A nanobody against a group II intron maturase-specific domain

The target was a group II intron maturase-specific domain-containing protein from Bacteroidota, and the sequence used may be just one domain of it.

Target sequence: MSKIAELLKLKLRGWINYYSKFRMSEMRKLFKVLHLRLTKWIRNKYRRFRKKPWYVGYKYLQQLSRDFPNLFEHWQYEGFRP

The site was mostly helical. It combined basic residues (Lys45, Arg47, Arg48, Lys52, Lys59) with aromatic and aliphatic ones (Tyr46, Phe49, Val56, Tyr60, Leu64, Phe68, Leu71), along with the polar Gln63 and Asn70 and the acidic Asp67.

The binder was a nanobody, numbered here sequentially along its chain. Its starting sequence was: EVQLVESGGGLVQAGGSLRLSCAASGSISDDDRMGWYRQAPGKQRVVVASILGDGSTLYSNSVKGRFTISRDNAKNTVYLQMNSLKPEDTAVYYCWLLDDNVDDYWGQGTQVTVSS

Co-folded model of the target and the binder:
């Protein structure tokens, strides 16, 4: 998880700075897709989540974003968290 | 059911070190996310450190570089090594576990007091 966040750090920062004035709804859609892909990654990483409803993996990601809002660059903005 | 029992708290001078331990019992998996939270007087309980199911660790910015979380799966025990302690680290420290339903379990807390 943290390695993925590091690889994306500058890209996410630049994206937020460029689009935040005029494209908030598009940015939210893109982050939703990112969070669904991270949820899929969580479910593949931890086999016990595969037997649970999909939303349990998403709930795991939400809890992580609350505790570590600086893990992903866009999580510093409350409207962009999962 | 999960039960968490903390130990190792106490009084220490600034610059000193303490090691907290948390023994977990009940329905425990090596993949369960565990961690430490703390609550200073009059403040909300906040995260200190977490160890994820794959063994990777995350720290709050206020403790990064000074604190180290680790886990011994054979003993179902998580540790928090606290070095270079500051008076602002004074708090009740709680062990925490997140199960496979993303439900929280908490220990009773152990007091850490750092004097100047």
């Amino acid at each position: 998880m943290s390695k993925i966040a590091e690889l994306l750090k500058l890209k996410l920062r630049g994206w937020i700075n460029y689009y935040s004035k005029f494209r908030m709804s598009e940015m939210r859609k893109l982050f939703k897709v990112l969070h669904l892909r991270l949820t899929k990654w969580i479910r593949n990483k931890y086999r016990r989540f595969r037997k649970k409803p999909w939303y349990v993996g998403y709930k795991y990601l939400q809890q992580l974003s609350r505790d570590f809002p600086n893990l992903f660059e866009h999580w510093q903005y409350e409207g962009f968290r999962p | 059911e999960v039960q968490l029992v903390e130990s190792g708290g106490g009084l220490v001078q600034a610059g000193g070190s303490l090691r907290l331990s948390c023994a977990a019992s009940g329905s425990i998996s090596d993949d369960d996310r565990m961690g430490w939270y703390r609550q200073a007087p009059g403040k909300q309980r906040v995260v200190v450190a977490s160890i994820l199911g794959d063994g990777s660790t995350l720290y709050s910015n206020s403790v990064k570089g000074r604190f180290t979380i680790s886990r011994d799966n054979a003993k179902n025990t998580v540790y928090l090594q606290m070095n270079s302690l500051k008076p602002e680290d004074t708090a009740v420290y709680y062990c925490w576990l997140l199960d496979d339903n993303v439900d929280d379990y908490w220990g009773q807390g152990t007091q850490v007091t750092v004097s100047s």

Every structure and binding outcome below was predicted by computation, and none was measured. Each variant was made from the best design so far, the template, and compared with it.

The first variant combined D54A and L98Y, and the modelled interaction weakened. The binder's Asp54, in CDR2, had formed a salt bridge with the target's Lys45, while its Leu98, in CDR3, lay against the target's Tyr60 and Gln63. Alanine removed the charge and tyrosine added bulk, so either could have been responsible. The variant had no reliable pose from which to read new contacts, and the starting design remained the template.

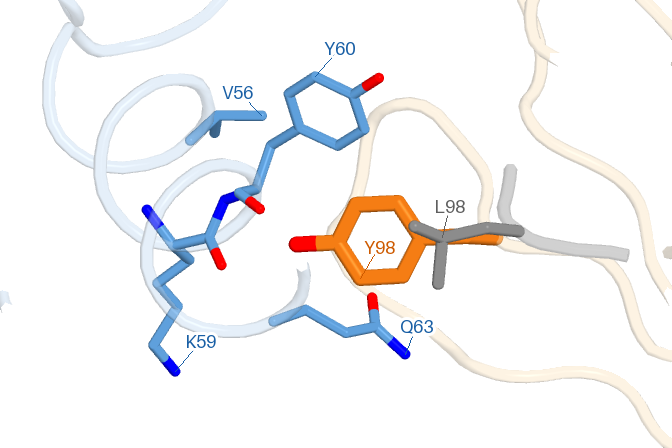
L98Y beside the target's Val56, Lys59, Tyr60 and Gln63, with the old side chain gray, the new one orange and target residues blue. Here and below, any dashes link polar atoms that lie close in one sampled model; the text counts only contacts that most of the models share.

R33Y with L58I gave a weaker predicted interaction. The binder's Arg33, in CDR1, had rested on the target's Tyr60 and Leu64, hydrogen-bonded to Gln63 and paired with Asp67. Its Leu58, in CDR2, covered the target's Phe68 and Leu71. Tyrosine could not keep the salt bridge, and isoleucine moved a branch closer to the backbone. The model could not place this binder with confidence, and both changes were dropped.

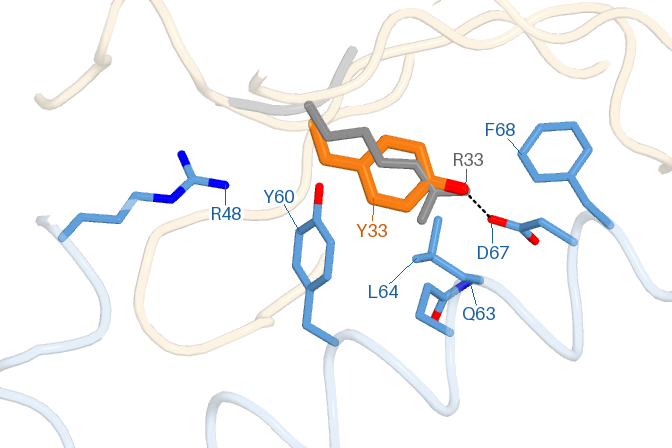
R33Y among the target's Arg48, Tyr60, Gln63, Leu64, Asp67 and Phe68.

With D31P and R33E, predicted binding fell and the pose became uncertain. The binder's Asp31, in CDR1, had touched the target's Tyr46 and made a backbone hydrogen bond to Arg48. Proline may have distorted that stretch of loop, while glutamate at 33 would have set a negative charge near the target's Asp67. Neither was kept.

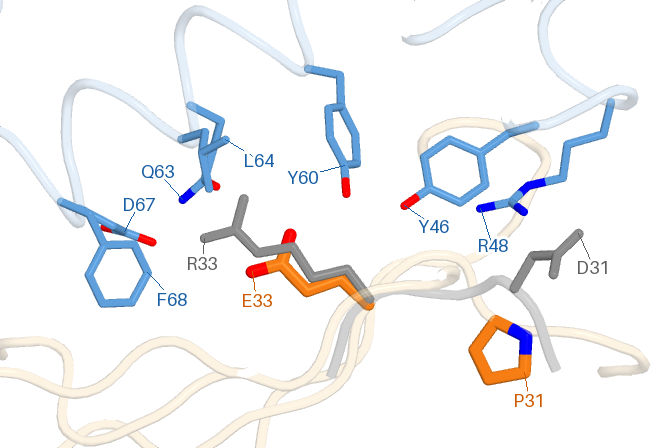
R33E and D31P, laid onto the template's pose, near the target's Tyr46, Arg48, Tyr60, Gln63 and Asp67.

Y59L and L98W together weakened the modelled interaction. The binder's Tyr59, in CDR2, had only grazed the target's Phe68, so it had little direct contact to lose. Tryptophan at 98 may have been too large for the space beside the target's Tyr60 and Gln63, but no dependable pose emerged to show it. The template stood.

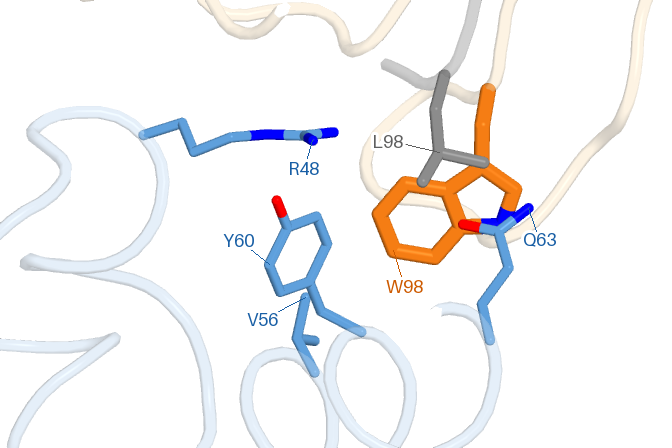
L98W with the target's Arg48, Val56, Tyr60 and Gln63.

The next variant carried L58T, Y59R and V102I, and it was predicted to bind more weakly. Threonine offered the target's Phe68 and Leu71 less hydrophobic surface, and arginine added positive charge to a binder facing a basic protein. Isoleucine enlarged the binder's Val102, a CDR3 residue lying against the target's Lys59 and Tyr60. With the placement unresolved, no single cause stood out, and all three were discarded.

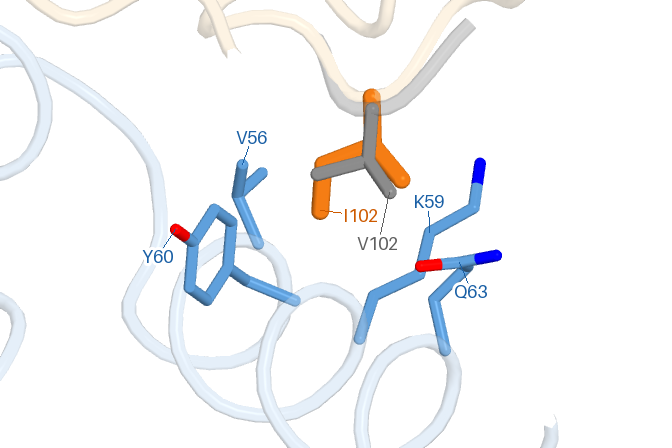
V102I, laid onto the template's pose, near the target's Val56, Lys59, Tyr60 and Gln63.

S50F, G53P and Y59F, all in CDR2, lowered the computed binding strength. The binder's small Ser50 already sat against the target's Phe68, so a ring there may have crowded it. Proline would have restricted the backbone at the binder's Gly53, which brushed the target's Tyr46, whereas Y59F only removed a hydroxyl. No convincing pose was found, and the template was unchanged.

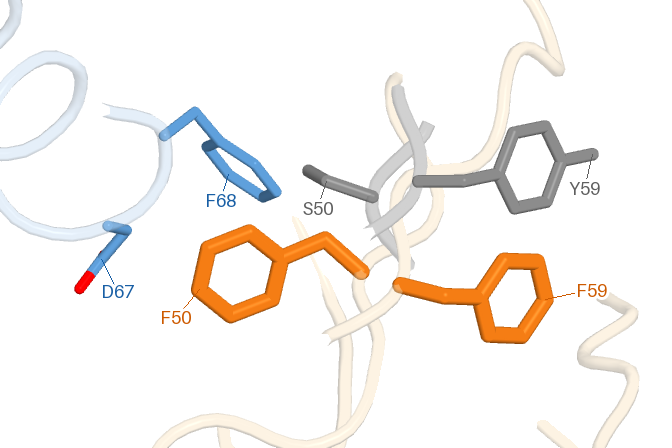
S50F and Y59F near the target's Asp67 and Phe68.

In CDR3, L98I, N101W and V102W produced a weaker modelled interaction. Tryptophan at 101 replaced the asparagine that had hydrogen-bonded to the target's Lys52, and a second tryptophan had to fit where valine met the target's Lys59 and Tyr60. Isoleucine at 98 also reshaped the surface facing the target's Gln63. Crowding was a plausible explanation, though the pose was too uncertain to confirm it, and the variant was set aside.

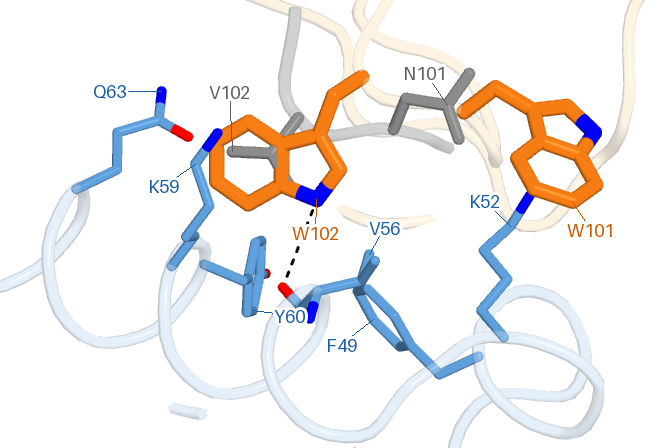
V102W and N101W with the target's Phe49, Lys52, Val56, Lys59, Tyr60 and Gln63.

L58K, made alone, weakened predicted binding and left the binder without a settled position. Here the loss belonged to one change. Leucine had given the target's Phe68 and Leu71 a compact nonpolar partner, and a flexible, charged lysine probably suited that patch poorly. Leu58 stayed.

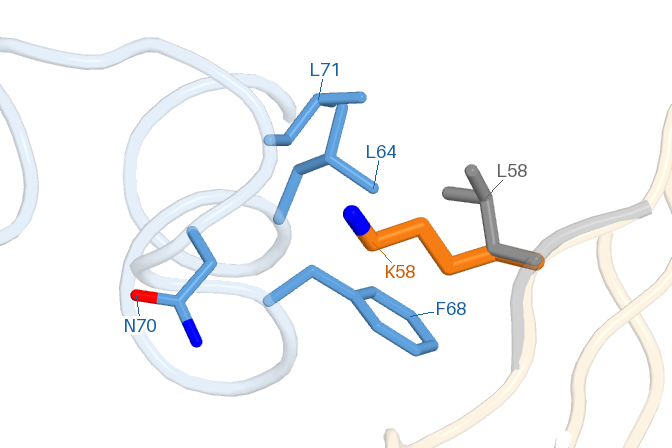
L58K, laid onto the template's pose, near the target's Leu64, Phe68, Asn70 and Leu71.

With R33M as the only change, the modelled interaction became weaker. Methionine kept much of arginine's length but could not reproduce its bonds to the target's Gln63 and Asp67. No trustworthy pose resulted, which suggested that a flexible nonpolar chain did not make up for those bonds. The template kept its arginine.

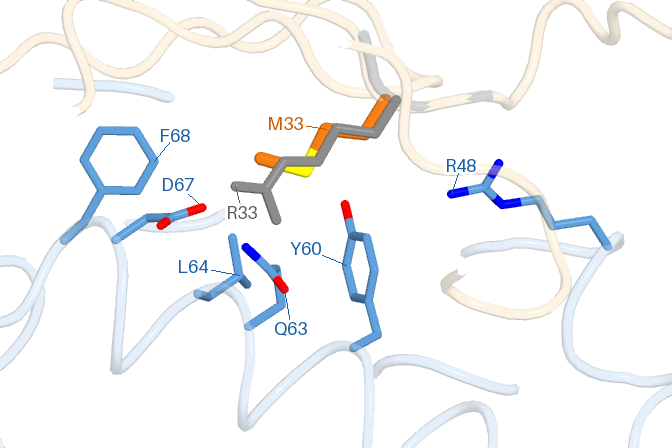
R33M among the target's Arg48, Tyr60, Gln63, Leu64, Asp67 and Phe68.

Pairing L58V with Y59R reduced the predicted strength of binding. Valine was still hydrophobic but had less reach toward the target's Phe68 and Leu71, and arginine put a charge at the edge of the same patch. The model gave no firm placement to distinguish these effects, and neither change was carried forward.

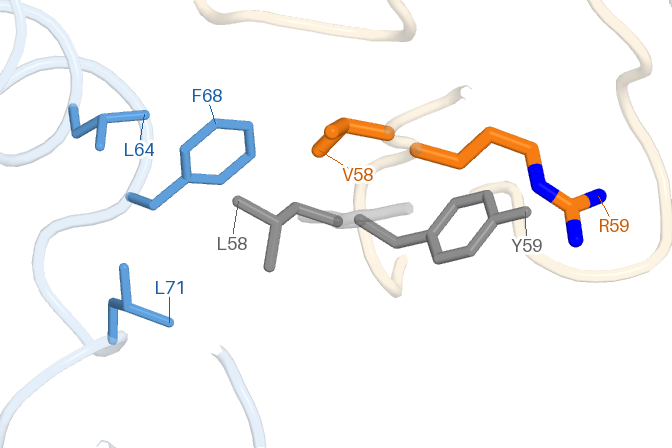
L58V and Y59R near the target's Leu64, Phe68 and Leu71.

D31Q, S50W and L58M made the computed interaction weaker. Glutamine removed a negative charge near the target's Arg48, while tryptophan and methionine altered two of the side chains meeting the target's Phe68. The jump from serine to tryptophan seemed the hardest to accommodate, but that was only an inference, as the pose was unreliable. The starting design remained the template.

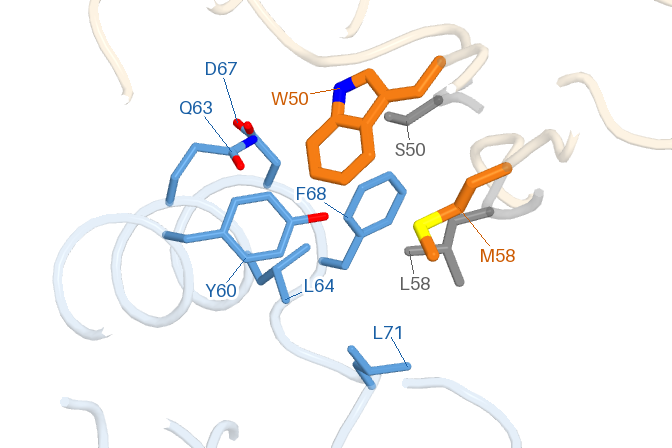
S50W and L58M with the target's Tyr60, Gln63, Leu64, Asp67, Phe68 and Leu71.

S56T with D100E strengthened the modelled interaction. The binder's Asp100, in CDR3, had lain against the target's Arg48 and Lys52 and formed a salt bridge with Lys52. Glutamate kept contact with both but paired with Arg48 instead, presumably helped by its extra length. In CDR2, the binder's Ser56 had no steady partner, and threonine only brushed the target's Ser2. The contacts pointed toward D100E, though it was not tested alone. Both changes entered the template.

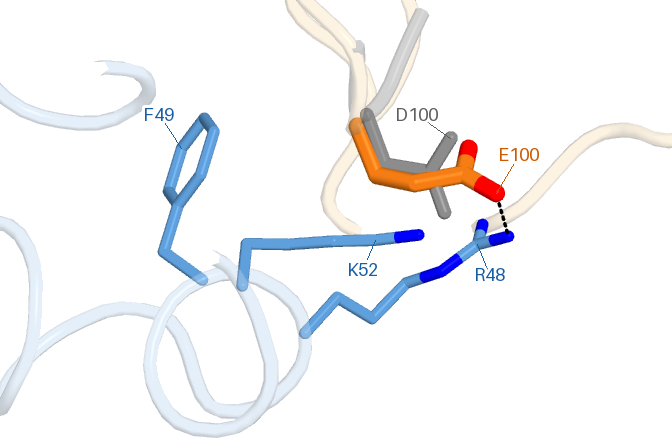
D100E with the target's Arg48, Phe49 and Lys52.

When D31E and L98Q were added, predicted binding grew stronger. In this template the binder's Asp31 had only skimmed the target's Arg47 and Arg48, whereas glutamate settled against Tyr46 and Arg48. Glutamine at 98 traded leucine's contact with the target's Tyr60 and Gln63 for a hydrogen bond to Gln63, something the residues tried there earlier had not been shown to make.

The neighbors shifted too. The binder's Arg33 and Tyr37 lost their hydrogen bonds to the target's Gln63, and its Trp96 lost contact with that residue. Its Val102 gained contact with the target's Phe49 and Gln63 and a backbone hydrogen bond to Lys59. The pair was kept, with the credit undivided.

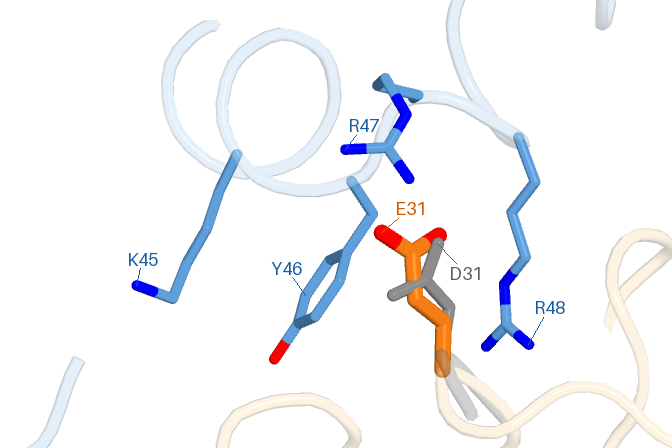
D31E with the target's Lys45, Tyr46, Arg47 and Arg48.

D32Y, R33F and D99N came next, and the modelled interaction got stronger. Phenylalanine at 33 gave up arginine's salt bridge to the target's Asp67 and its contact with Leu64, but kept Tyr60 and reached Tyr46 and Arg48. A flat ring could plausibly nestle among those aromatics and against arginine's planar end. The earlier R33Y had come with L58I and on a different template, so it was not a clean comparison. Tyrosine at 32 lost aspartate's salt bridge to the target's Arg48 and found no steady partner, while position 99, previously unengaged, made a backbone hydrogen bond to Arg48.

Elsewhere, the binder's Glu31 moved from the target's Tyr46 to a salt bridge with Arg47, and its Leu52 took up contact with Tyr46. Its Asp54 lay less closely against the target's Lys45, and its Leu58 left the target's Leu71. All three changes joined the template, none having been isolated.

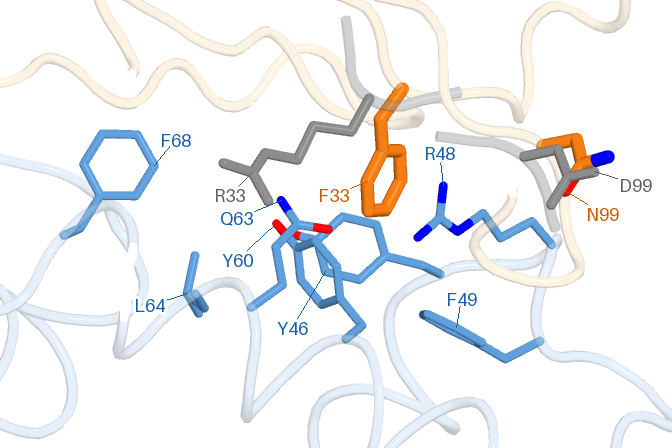
R33F and D99N with the target's Tyr46, Arg48, Phe49, Tyr60, Gln63, Leu64 and Phe68.

V102S by itself strengthened predicted binding. Valine had pressed against the target's Val56, Lys59 and Tyr60, whereas serine only lightly touched Arg48, Val56 and Lys59, so its own contacts did not explain the gain. The binder's Phe33, however, now reached the target's Phe49, and its Tyr37 regained the hydrogen bond to Gln63. Against that, the binder's Glu31 lost its salt bridge to the target's Arg47, and its Gln98 lost a backbone hydrogen bond to Arg48. A smaller residue may have let the surfaces settle together, consistent with the losses in variants carrying isoleucine or tryptophan here. Ser102 was kept.

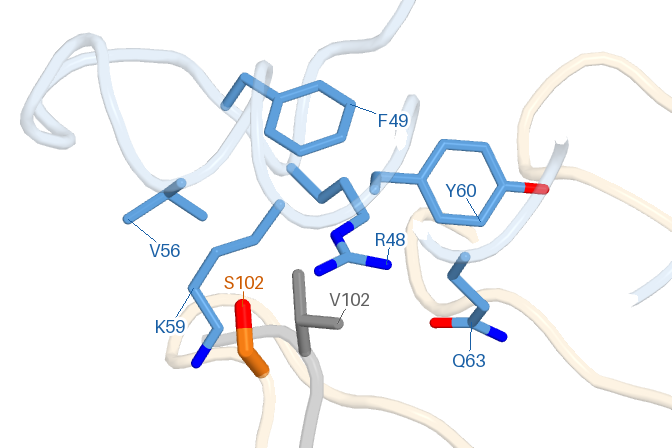
V102S with the target's Arg48, Phe49, Val56, Lys59, Tyr60 and Gln63.

F33L, also a single change, made the modelled interaction far weaker. Leucine still touched the target's Arg48 and Tyr60 but no longer reached Tyr46 or Phe49. The binder also lost the hydrogen bonds from Tyr37 to the target's Gln63 and from Gln98 to Arg48, as well as the salt bridge from Asp54 to Lys45. Recovery of its Glu31 salt bridge to the target's Arg47 did not compensate. The ring's breadth apparently mattered beyond simple hydrophobicity, and Phe33 stayed.

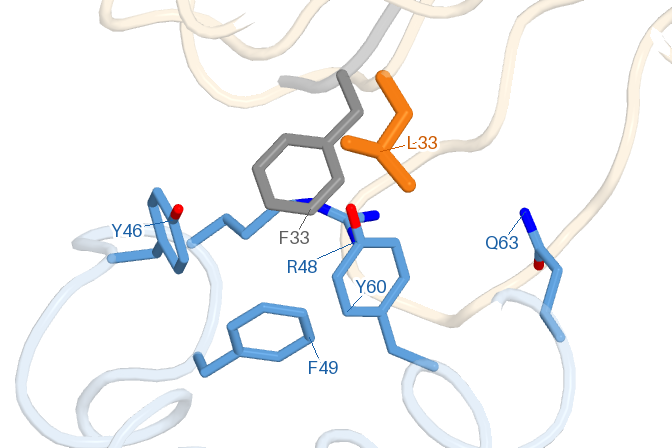
F33L with the target's Tyr46, Arg48, Phe49, Tyr60 and Gln63.

With L58R and E100Q, predicted binding weakened sharply. Arginine put a charge where leucine had covered the target's Phe68, much as lysine had earlier. Glutamine neutralized the binder's Glu100, which lay against the target's positively charged Arg48 and Lys52. Either could have hurt, and there was no credible pose to separate them. Both were dropped.

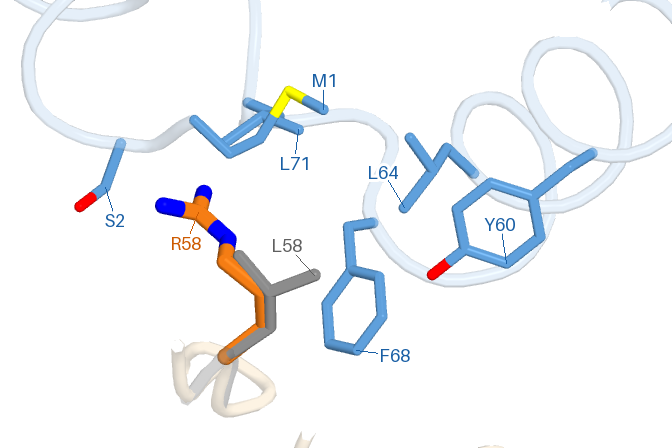
L58R, laid onto the template's pose, with the target's Met1, Ser2, Tyr60, Leu64, Phe68 and Leu71.

The best design overall was the V102S variant, which also carried D31E, D32Y, R33F, S56T, L98Q, D99N and D100E. Its modelled interaction was far stronger than that of the starting design, and its interface was predicted with confidence.

Final sequence: EVQLVESGGGLVQAGGSLRLSCAASGSISDEYFMGWYRQAPGKQRVVVASILGDGTTLYSNSVKGRFTISRDNAKNTVYLQMNSLKPEDTAVYYCWLQNENSDDYWGQGTQVTVSS

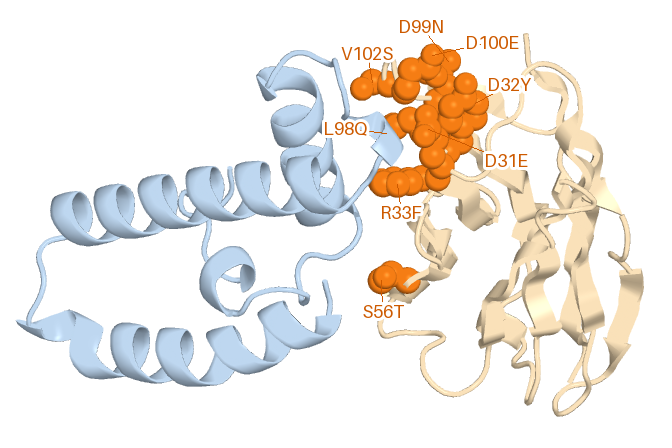
The final complex, with the target pale blue, the binder pale orange and the side chains that differ from the start as orange spheres.

Taken together, the predictions favored a binder with phenylalanine at 33, spanning the target's Tyr46, Arg48, Phe49 and Tyr60, and with acidic or polar residues facing the basic part of the site. The binder's Asp30 and Asp54 paired with the target's Arg47 and Lys45, and its Glu31 and Glu100 flanked Arg48. Its Gln98 hydrogen-bonded to the target's Arg48 and Gln63, its Asn99 to Arg48 through the backbone, and its Asn101 to Lys52. At 102, a small serine was preferred to valine. Across the site, the binder's framework Tyr37 bonded to the target's Gln63 and Asp67, while its Val47, Ser50 and Leu58 met Phe68.

On single changes, the predictions argued against leucine or methionine at binder position 33 and lysine at 58. More tentatively, because these came only in combinations, they disfavored other replacements for Leu58, bulky rings at 50, 98, 101 and 102, proline at 31 or 53, and removal of the negative charge at 31, 54 or 100.